The target is a TonB C-terminal domain-containing protein from Comamonadaceae.

Target sequence: MEVTQGQTQYIREPRVTYPAMSKRLGEAGVVIVAVYFNNAGIPKRAEIFKSSGYDRLDQAARDAALSSQVTPFRQPGANEATVYLLKAPFNFTLTQ

Starting antibody Fv, numbered sequentially along each chain: VH: EVQLQQSGTVLARPGASVKMSCEASGYTFTNAVIHWVKQRPGQGLEWIGAIYLDNGITSYIQKFKGKAKLTAVTSTTSVYMELSSLTNEDSAVYYCTLQKGRNYLAYWGQGTLVTVSA VL: EIVLTQSPVTLSVTPGDSVSLSCRASRDIYGMLHWFQQTSHESPRLLIKYVQNLESGIPSRFSGSGSGTDFTLSINSVETEDFGMYFCQQQLDAPFTFGGGTKLEIK

Folding the sequences together gives this model.
């Protein structure tokens, strides 16, 4: 089941770390991560839905997504095997 | 308790510069970001820019590049905005606001009124 | 730059009425939409984060909904302290723009 950001509430926010080498090289952009939660709100898998164009940033976003936890899902017609997909954005913005 | 205390009202003449402050307290500043917002009398909110407190990196909307300059002093948790070449269009209330986490502006300063008149 | 268009510009109501305020983004913002209230010469106050998540201390008569590019702030049974300006903001990508605002005023 696909859910929106507004249908989620974080128990634990993603921990985003801007990679030091990316800061040095001026790498920036928005990563959209497809995060797959179980019914208890625990992330089990994360994949890049939309790349920033930089592998370092994409990996940082994926790791951040996997560090999160949301409140348990209560969707009609779902069972304990239902997987919930969130397309979560991660902004790595630098300007000079 | 998080508080953002801004400096007081500024009366300035056209062509001058003003430097205003925003001091944060009660917050752990790992990866903290301070945003600045302009509001002219009777108008809406206009995003100016932001500064990352851990390294001083700044981001501005194009309109304010060269007009506004954001700086930070991490030892005192103070952020400054300098506005240069003031005109009547710069007369406004300027807010600082603290980004909580990665994505929302939870804490706001009380605003600094800047009045530019000949 | 992501443009947020709020409607209506002004909404005149009587206390006790229920209302909805619209915010439309120029592109998908992946739920990075927040709502702010500004009453009477005060600083803006965060009402709702992530489309529908009420900030701590905000009364339950406020709610948010929407997805993609279309978002709504609803106030169930407007109270006198609710009159003022309401702004949406996106925080997907810099510049982190605000909508033009909706004025909620007493009829």
């Amino acid at each position: 089941m696909e859910v929106t950001q507004g249908q989620t509430q974080y128990i634990r926010e993603p921990r985003v770390t801007y990679p030091a080498m990316s800061k040095r090289l001026g790498e920036a952009g928005v990563v959209i991560v497809a995060v797959y939660f179980n019914n208890a709100g625990i992330p089990k898998r994360a994949e890049i839905f939309k790349s920033s164009g930089y592998d370092r940033l994409d990996q940082a976003a994926r790791d951040a997504a996997l560090s999160s936890q949301v409140t348990p899902f209560r969707q009609p017609g779902a069972n304990e095997a239902t997987v919930y997909l969130l397309k979560a954005p991660f902004n790595f913005t630098l300007t000079q | 308790e998080v508080q953002l205390q801004q400096s007081g009202t500024v009366l300035a003449r056209p062509g001058a510069s003003v430097k205003m402050s925003c001091e944060a307290s009660g917050y752990t500043f790992t990866n903290a970001v301070i945003h600045w917002v302009k509001q002219r009398p009777g108008q809406g909110l206009e995003w100016i820019g932001a500064i990352y407190l851990d390294n001083g990196i700044t981001s501005y909307i194009q309109k304010f590049k060269g007009k506004a300059k954001l700086t930070a002093v991490t030892s005192t948790t103070s952020v400054y905005m300098e506005l240069s070449s003031l005109t009547n269009e710069d007369s406004a209330v300027y807010y600082c606001t603290l980004q909580k986490g990665r994505n929302y502006l939870a804490y706001w300063g009380q605003g600094t009124l800047v009045t530019v008149s000949a | 730059e992501i443009v947020l268009t709020q409607s209506p510009v002004t909404l005149s109501v009587t206390p006790g009425d229920s209302v909805s305020l619209s915010c439309r983004a120029s592109r998908d913002i992946y739920g990075m939409l927040h709502w702010f209230q500004q009453t009477s010469h005060e600083s803006p106050r965060l009402l709702i984060k992530y489309v529908q998540n009420l900030e701590s201390g905000i009364p339950s008569r406020f709610s948010g909904s929407g997805s993609g590019t279309d978002f709504t702030l609803s106030i169930n049974s407007v109270e006198t302290e609710d009159f003022g300006m309401y702004f949406c903001q996106q925080q997907l990508d810099a510049p982190f723009t605000f909508g033009g605002g909706t004025k909620l005023e007493i009829k």

All structures and binding effects here are computed predictions, not measurements.

## Trial 1

Q: What happens with phenylalanine in place of VH Arg102 and serine in place of VL Gln52?

A: The design is predicted to bind far better and becomes the parent. Arginine hydrogen-bonds to the backbone of target Pro89 and touches Phe90, whereas phenylalanine nestles among target Tyr10, Pro14, Val16 and Phe90, a hydrophobic patch that plausibly suits a ring. Serine keeps glutamine's contact with target Gly6 and adds hydrogen bonds to Gly6 and Gln9. Either edit could drive the gain.

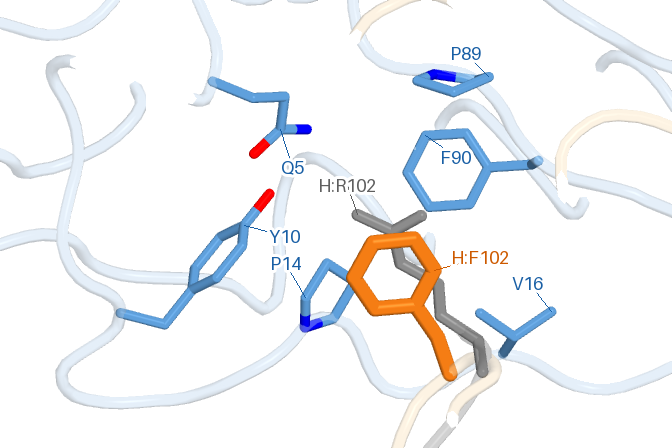
Phenylalanine (orange) in place of VH Arg102 (gray), with target Tyr10, Pro14, Val16 and Phe90 in blue. Each close-up shows one of several predicted models, with close polar atoms joined by dashes; a bond that most other predictions lack is treated as absent in the text.

## Trial 2

Q: How about arginine in place of VH Asp54 and lysine in place of VH Tyr104?

A: Predicted binding is far worse, so the parent stays. In the parent, VH Asp54 forms a salt bridge with target Lys23, and VH Tyr104 hydrogen-bonds to target Glu13. Arginine may repel Lys23, but the variant has no reliable placement to confirm this.

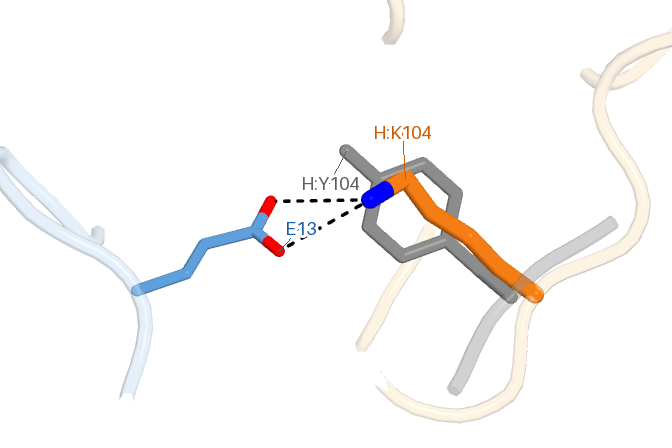
Lysine in place of VH Tyr104, with target Glu13.

## Trial 3

Q: What follows from asparagine in place of VH Gly101 and phenylalanine in place of VL Asn53?

A: The pair is predicted to bind far worse and is dropped. Its modelled position is uncertain. Phenylalanine's side chain cannot replace the hydrogen bonds from VL Asn53 to the backbone of target Thr8 and Tyr10, and the glycine's spot beside target Glu13 may lack room for asparagine.

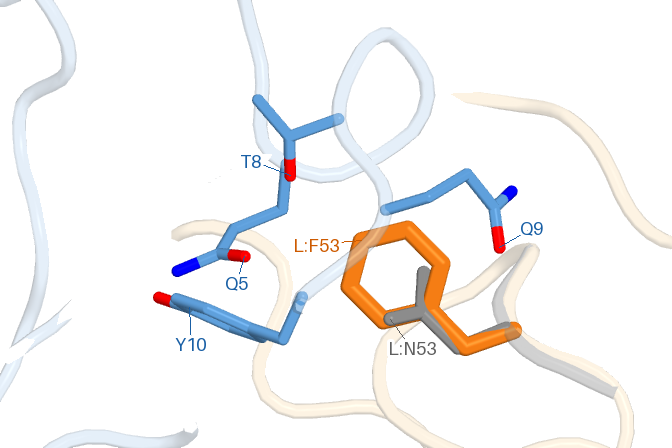
Phenylalanine in place of VL Asn53, overlaid on the parent's pose, with target Thr8, Gln9 and Tyr10.

## Trial 4

Q: What does leucine in place of VH Ser59 do?

A: This variant is predicted to bind far worse, and serine stays. Leucine presses against target Thr93 and Thr95, which serine only grazes, while VH Tyr52 loses its contacts with target Tyr18 and Thr93. Although other contacts appear, the bulk may unsettle its neighbours.

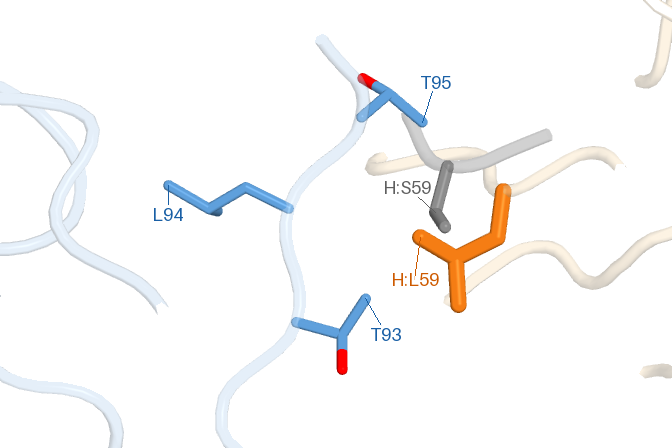
Leucine in place of VH Ser59, with target Thr93, Leu94 and Thr95.

## Trial 5

Q: And serine in place of VL Ala94?

A: Predicted binding is about the same, so the parent stands. Alanine skims target Asn91 and Thr93. Serine sits more snugly against Thr93, but its hydroxyl makes no hydrogen bond to the target.

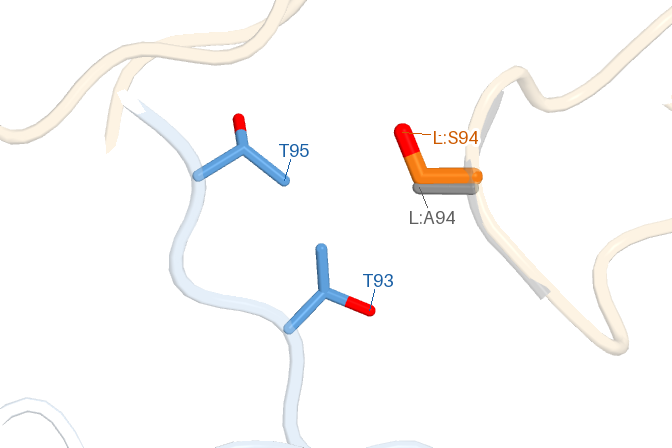
Serine in place of VL Ala94, with target Thr93 and Thr95.

## Trial 6

Q: What comes of isoleucine in place of VL Ser52 and glutamate in place of VL Ala94?

A: The result is predicted to bind far worse and is set aside. No dependable complex emerges. Branched isoleucine may crowd target Gly6 and Gln9, or the long, charged glutamate may fit poorly beside target Thr93.

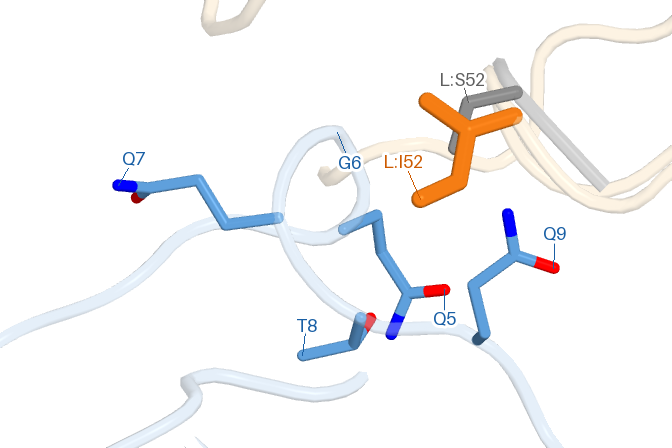
Isoleucine in place of VL Ser52, with target Gln5 through Gln9.

## Trial 7

Q: How does the design fare with asparagine in place of VH Asp54 and tyrosine in place of VL Leu92?

A: It is predicted to bind far worse, and neither edit is kept. Asparagine removes the charge that pairs with target Lys23, and tyrosine may be too large for leucine's seat on target Val30 and Pro89. With no trustworthy pose, the cause stays open.

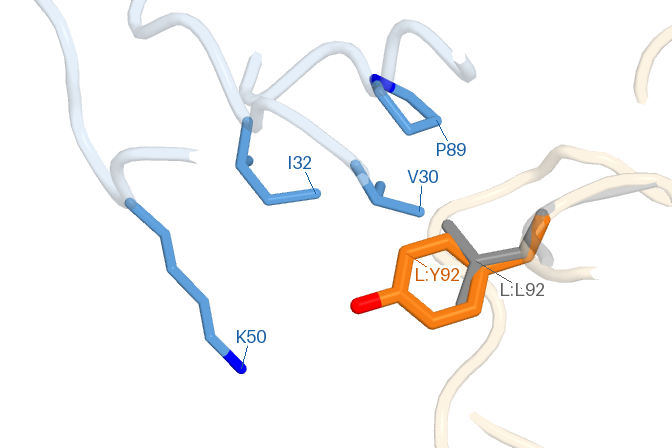
Tyrosine in place of VL Leu92, overlaid on the parent's pose, with target Val30, Ile32 and Pro89.

## Trial 8

Q: What about aspartate in place of VH Asn55 and alanine in place of VL Ser52?

A: This design is predicted to bind better and becomes the parent. Asparagine hardly reaches target Lys23, but aspartate gives it a second salt bridge. Alanine gives up serine's hydrogen bonds yet still rests on target Gly6, and VL Met32 and Tyr50 gain contact with target Gln5. The added charge pairing may outweigh the lost bonds, though neither edit is tested alone.

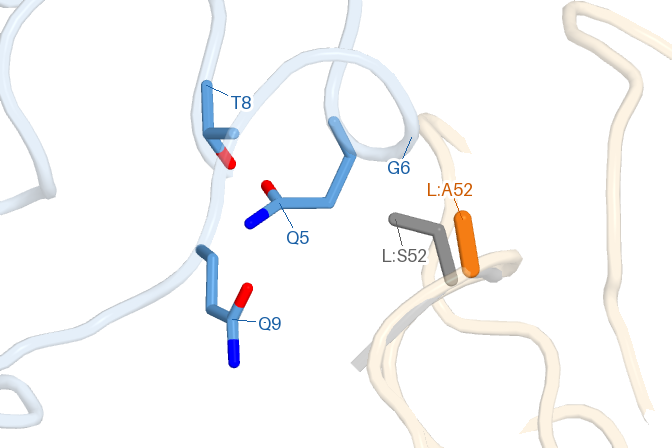
Alanine in place of VL Ser52, with target Gln5, Gly6 and Gln9.

## Trial 9

Q: What happens with leucine in place of VH Phe102 and tryptophan in place of VL Leu92?

A: Binding is predicted to be far worse, and the parent remains. The variant cannot be placed reliably. Leucine may fill the patch around target Tyr10 and Phe90 less fully than a ring, while tryptophan may overcrowd target Val30 and Pro89.

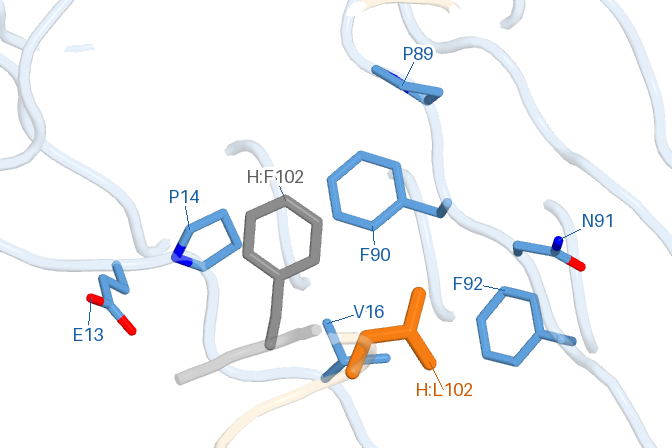
Leucine in place of VH Phe102, with target Pro14, Val16 and Phe90.

## Trial 10

Q: What does serine in place of VL Ala94 do in the current parent?

A: The variant is predicted to bind better and becomes the parent. Where alanine only brushes target Thr93, serine now hydrogen-bonds to it. That bond is absent in trial 5, suggesting that an edit's value depends on how the rest of the interface positions it.

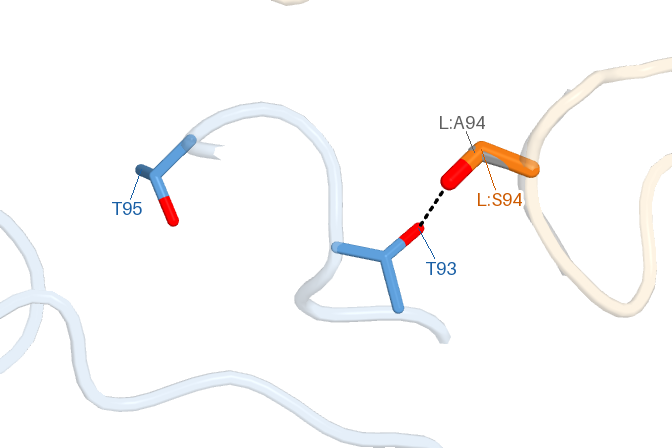
Serine in place of VL Ala94, with target Thr93 and Thr95.

## Trial 11

Q: How does histidine in place of VH Ser59 compare?

A: It is predicted to bind worse and is not kept. Serine lies against target Leu94, whereas histidine meets Thr93 and Thr95 instead. As with leucine, a larger side chain seems to fit less well despite touching more residues.

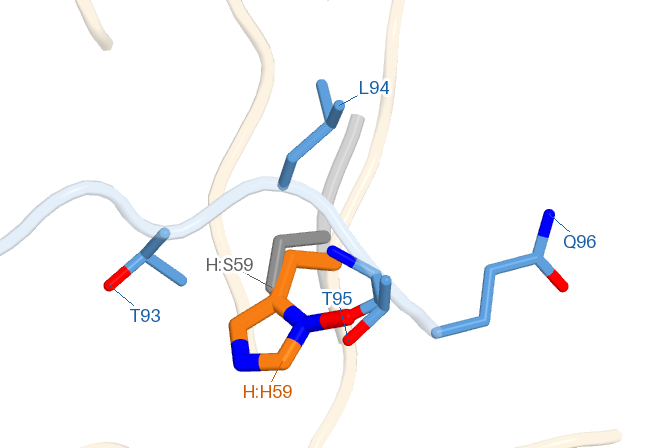
Histidine in place of VH Ser59, with target Thr93 through Gln96.

## Trial 12

Q: What follows from threonine in place of VH Asp54 and isoleucine in place of VH Ser59?

A: The pair is predicted to bind far worse and is discarded. Threonine loses the salt bridge to target Lys23. Isoleucine keeps contact with target Leu94, but the binder shifts, and VH Phe102 parts from target Tyr10. Lost charge and added bulk could both contribute.

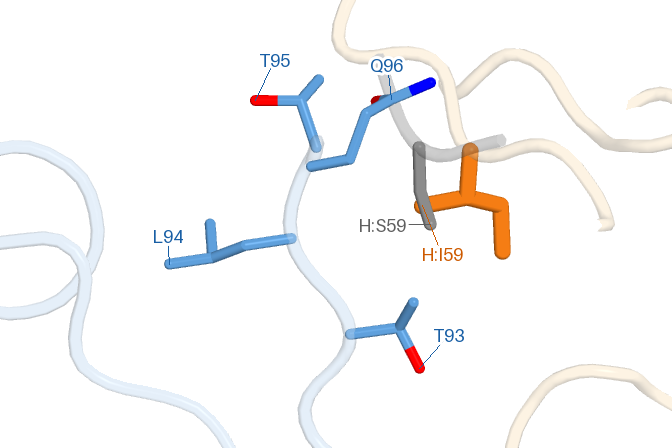
Isoleucine in place of VH Ser59, with target Thr93 through Gln96.

## Trial 13

Q: And phenylalanine in place of VL Tyr30?

A: Predicted binding is essentially unchanged, and tyrosine stays. Either ring covers target Ile32 and Pro89, so the hydroxyl and the lost contact with target Lys87 appear to matter little.

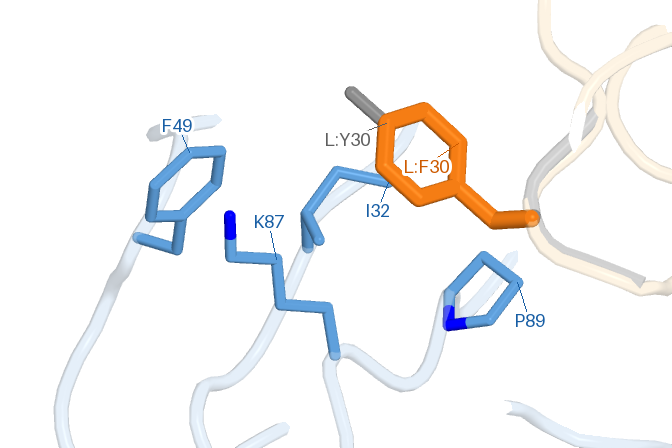
Phenylalanine in place of VL Tyr30, with target Ile32, Lys87 and Pro89.

## Trial 14

Q: What comes of phenylalanine in place of VH Ser59 and methionine in place of VL Phe96?

A: The design is predicted to bind far worse, so the parent holds. The new VH ring touches target Thr93 as well as Leu94, but methionine lacks the old VL ring's steady contact with target Asn91 and Leu94. That loss, bulk at VH position 59, or both may be responsible.

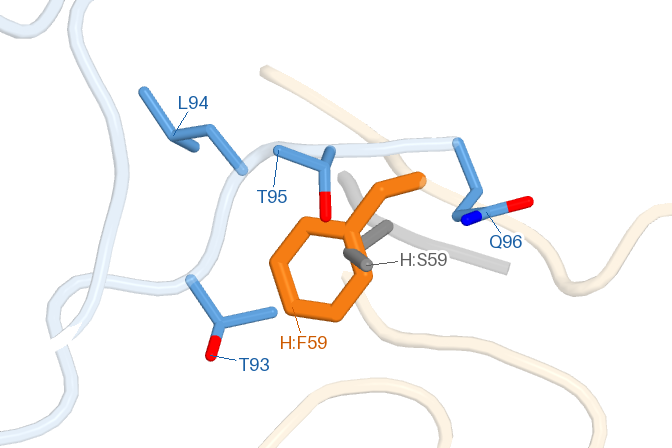
Phenylalanine in place of VH Ser59, with target Thr93 through Gln96.

## Trial 15

Q: How about tyrosine in place of VH Ala50 and asparagine in place of VL Tyr50?

A: Far worse binding is predicted, and both edits are dropped. The VH tyrosine trades alanine's contact with target Leu94 for packing and a hydrogen bond at Thr93. The VL asparagine loses the ring's packing against target Gln5, Tyr10 and Glu13, and its hydrogen bond to Glu13. The new contacts apparently do not compensate.

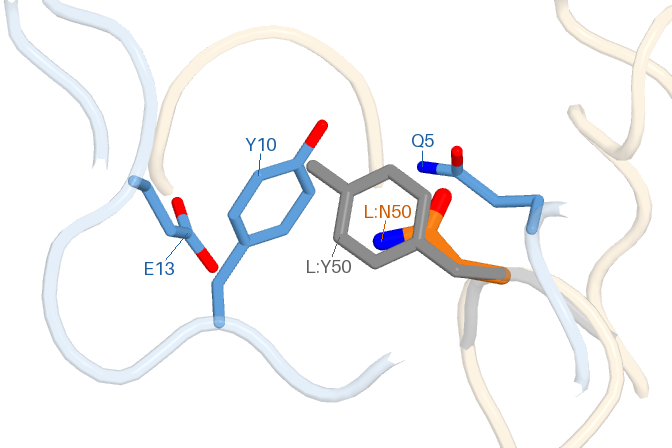
Asparagine in place of VL Tyr50, with target Gln5, Tyr10 and Glu13.

## The resulting design

The best design comes from trial 10 and is predicted to bind far better than the start. It carries VH Asp55 and Phe102, and VL Ala52 and Ser94.

Final sequence: VH: EVQLQQSGTVLARPGASVKMSCEASGYTFTNAVIHWVKQRPGQGLEWIGAIYLDDGITSYIQKFKGKAKLTAVTSTTSVYMELSSLTNEDSAVYYCTLQKGFNYLAYWGQGTLVTVSA VL: EIVLTQSPVTLSVTPGDSVSLSCRASRDIYGMLHWFQQTSHESPRLLIKYVANLESGIPSRFSGSGSGTDFTLSINSVETEDFGMYFCQQQLDSPFTFGGGTKLEIK

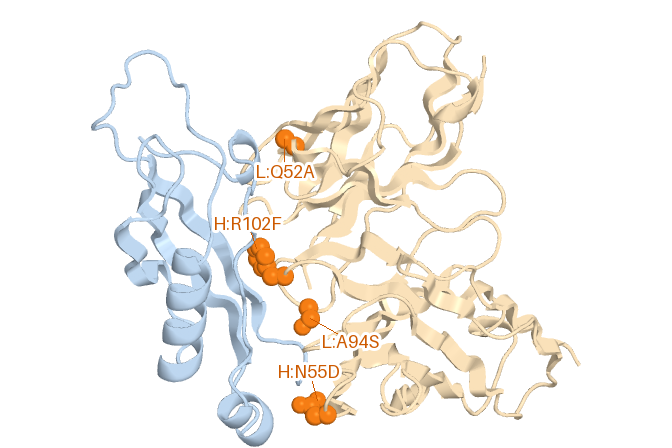
The final complex, with the target pale blue, the binder pale orange and the changed side chains as orange spheres.

In VH, the predictions favor an aromatic ring at position 102 against target Tyr10, Pro14, Val16 and Phe90, and acidic residues at 54 and 55 beside target Lys23. Near target Leu94, they favor small residues at VH 50 and 59, together with the ring of VL Phe96.

In VL, they favor rings at 30 and 50, a small residue at 52 against target Gly6, asparagine at 53 for the target backbone, leucine at 92 on target Val30 and Pro89, and serine at 94 to bond with target Thr93.

Extra bulk at VH 59 is the clearest thing to avoid. Enlarging VL 52 or 92, removing the negative charge at VH 54, and replacing interface rings with nonaromatic side chains also look unfavorable, though that evidence comes only from paired edits.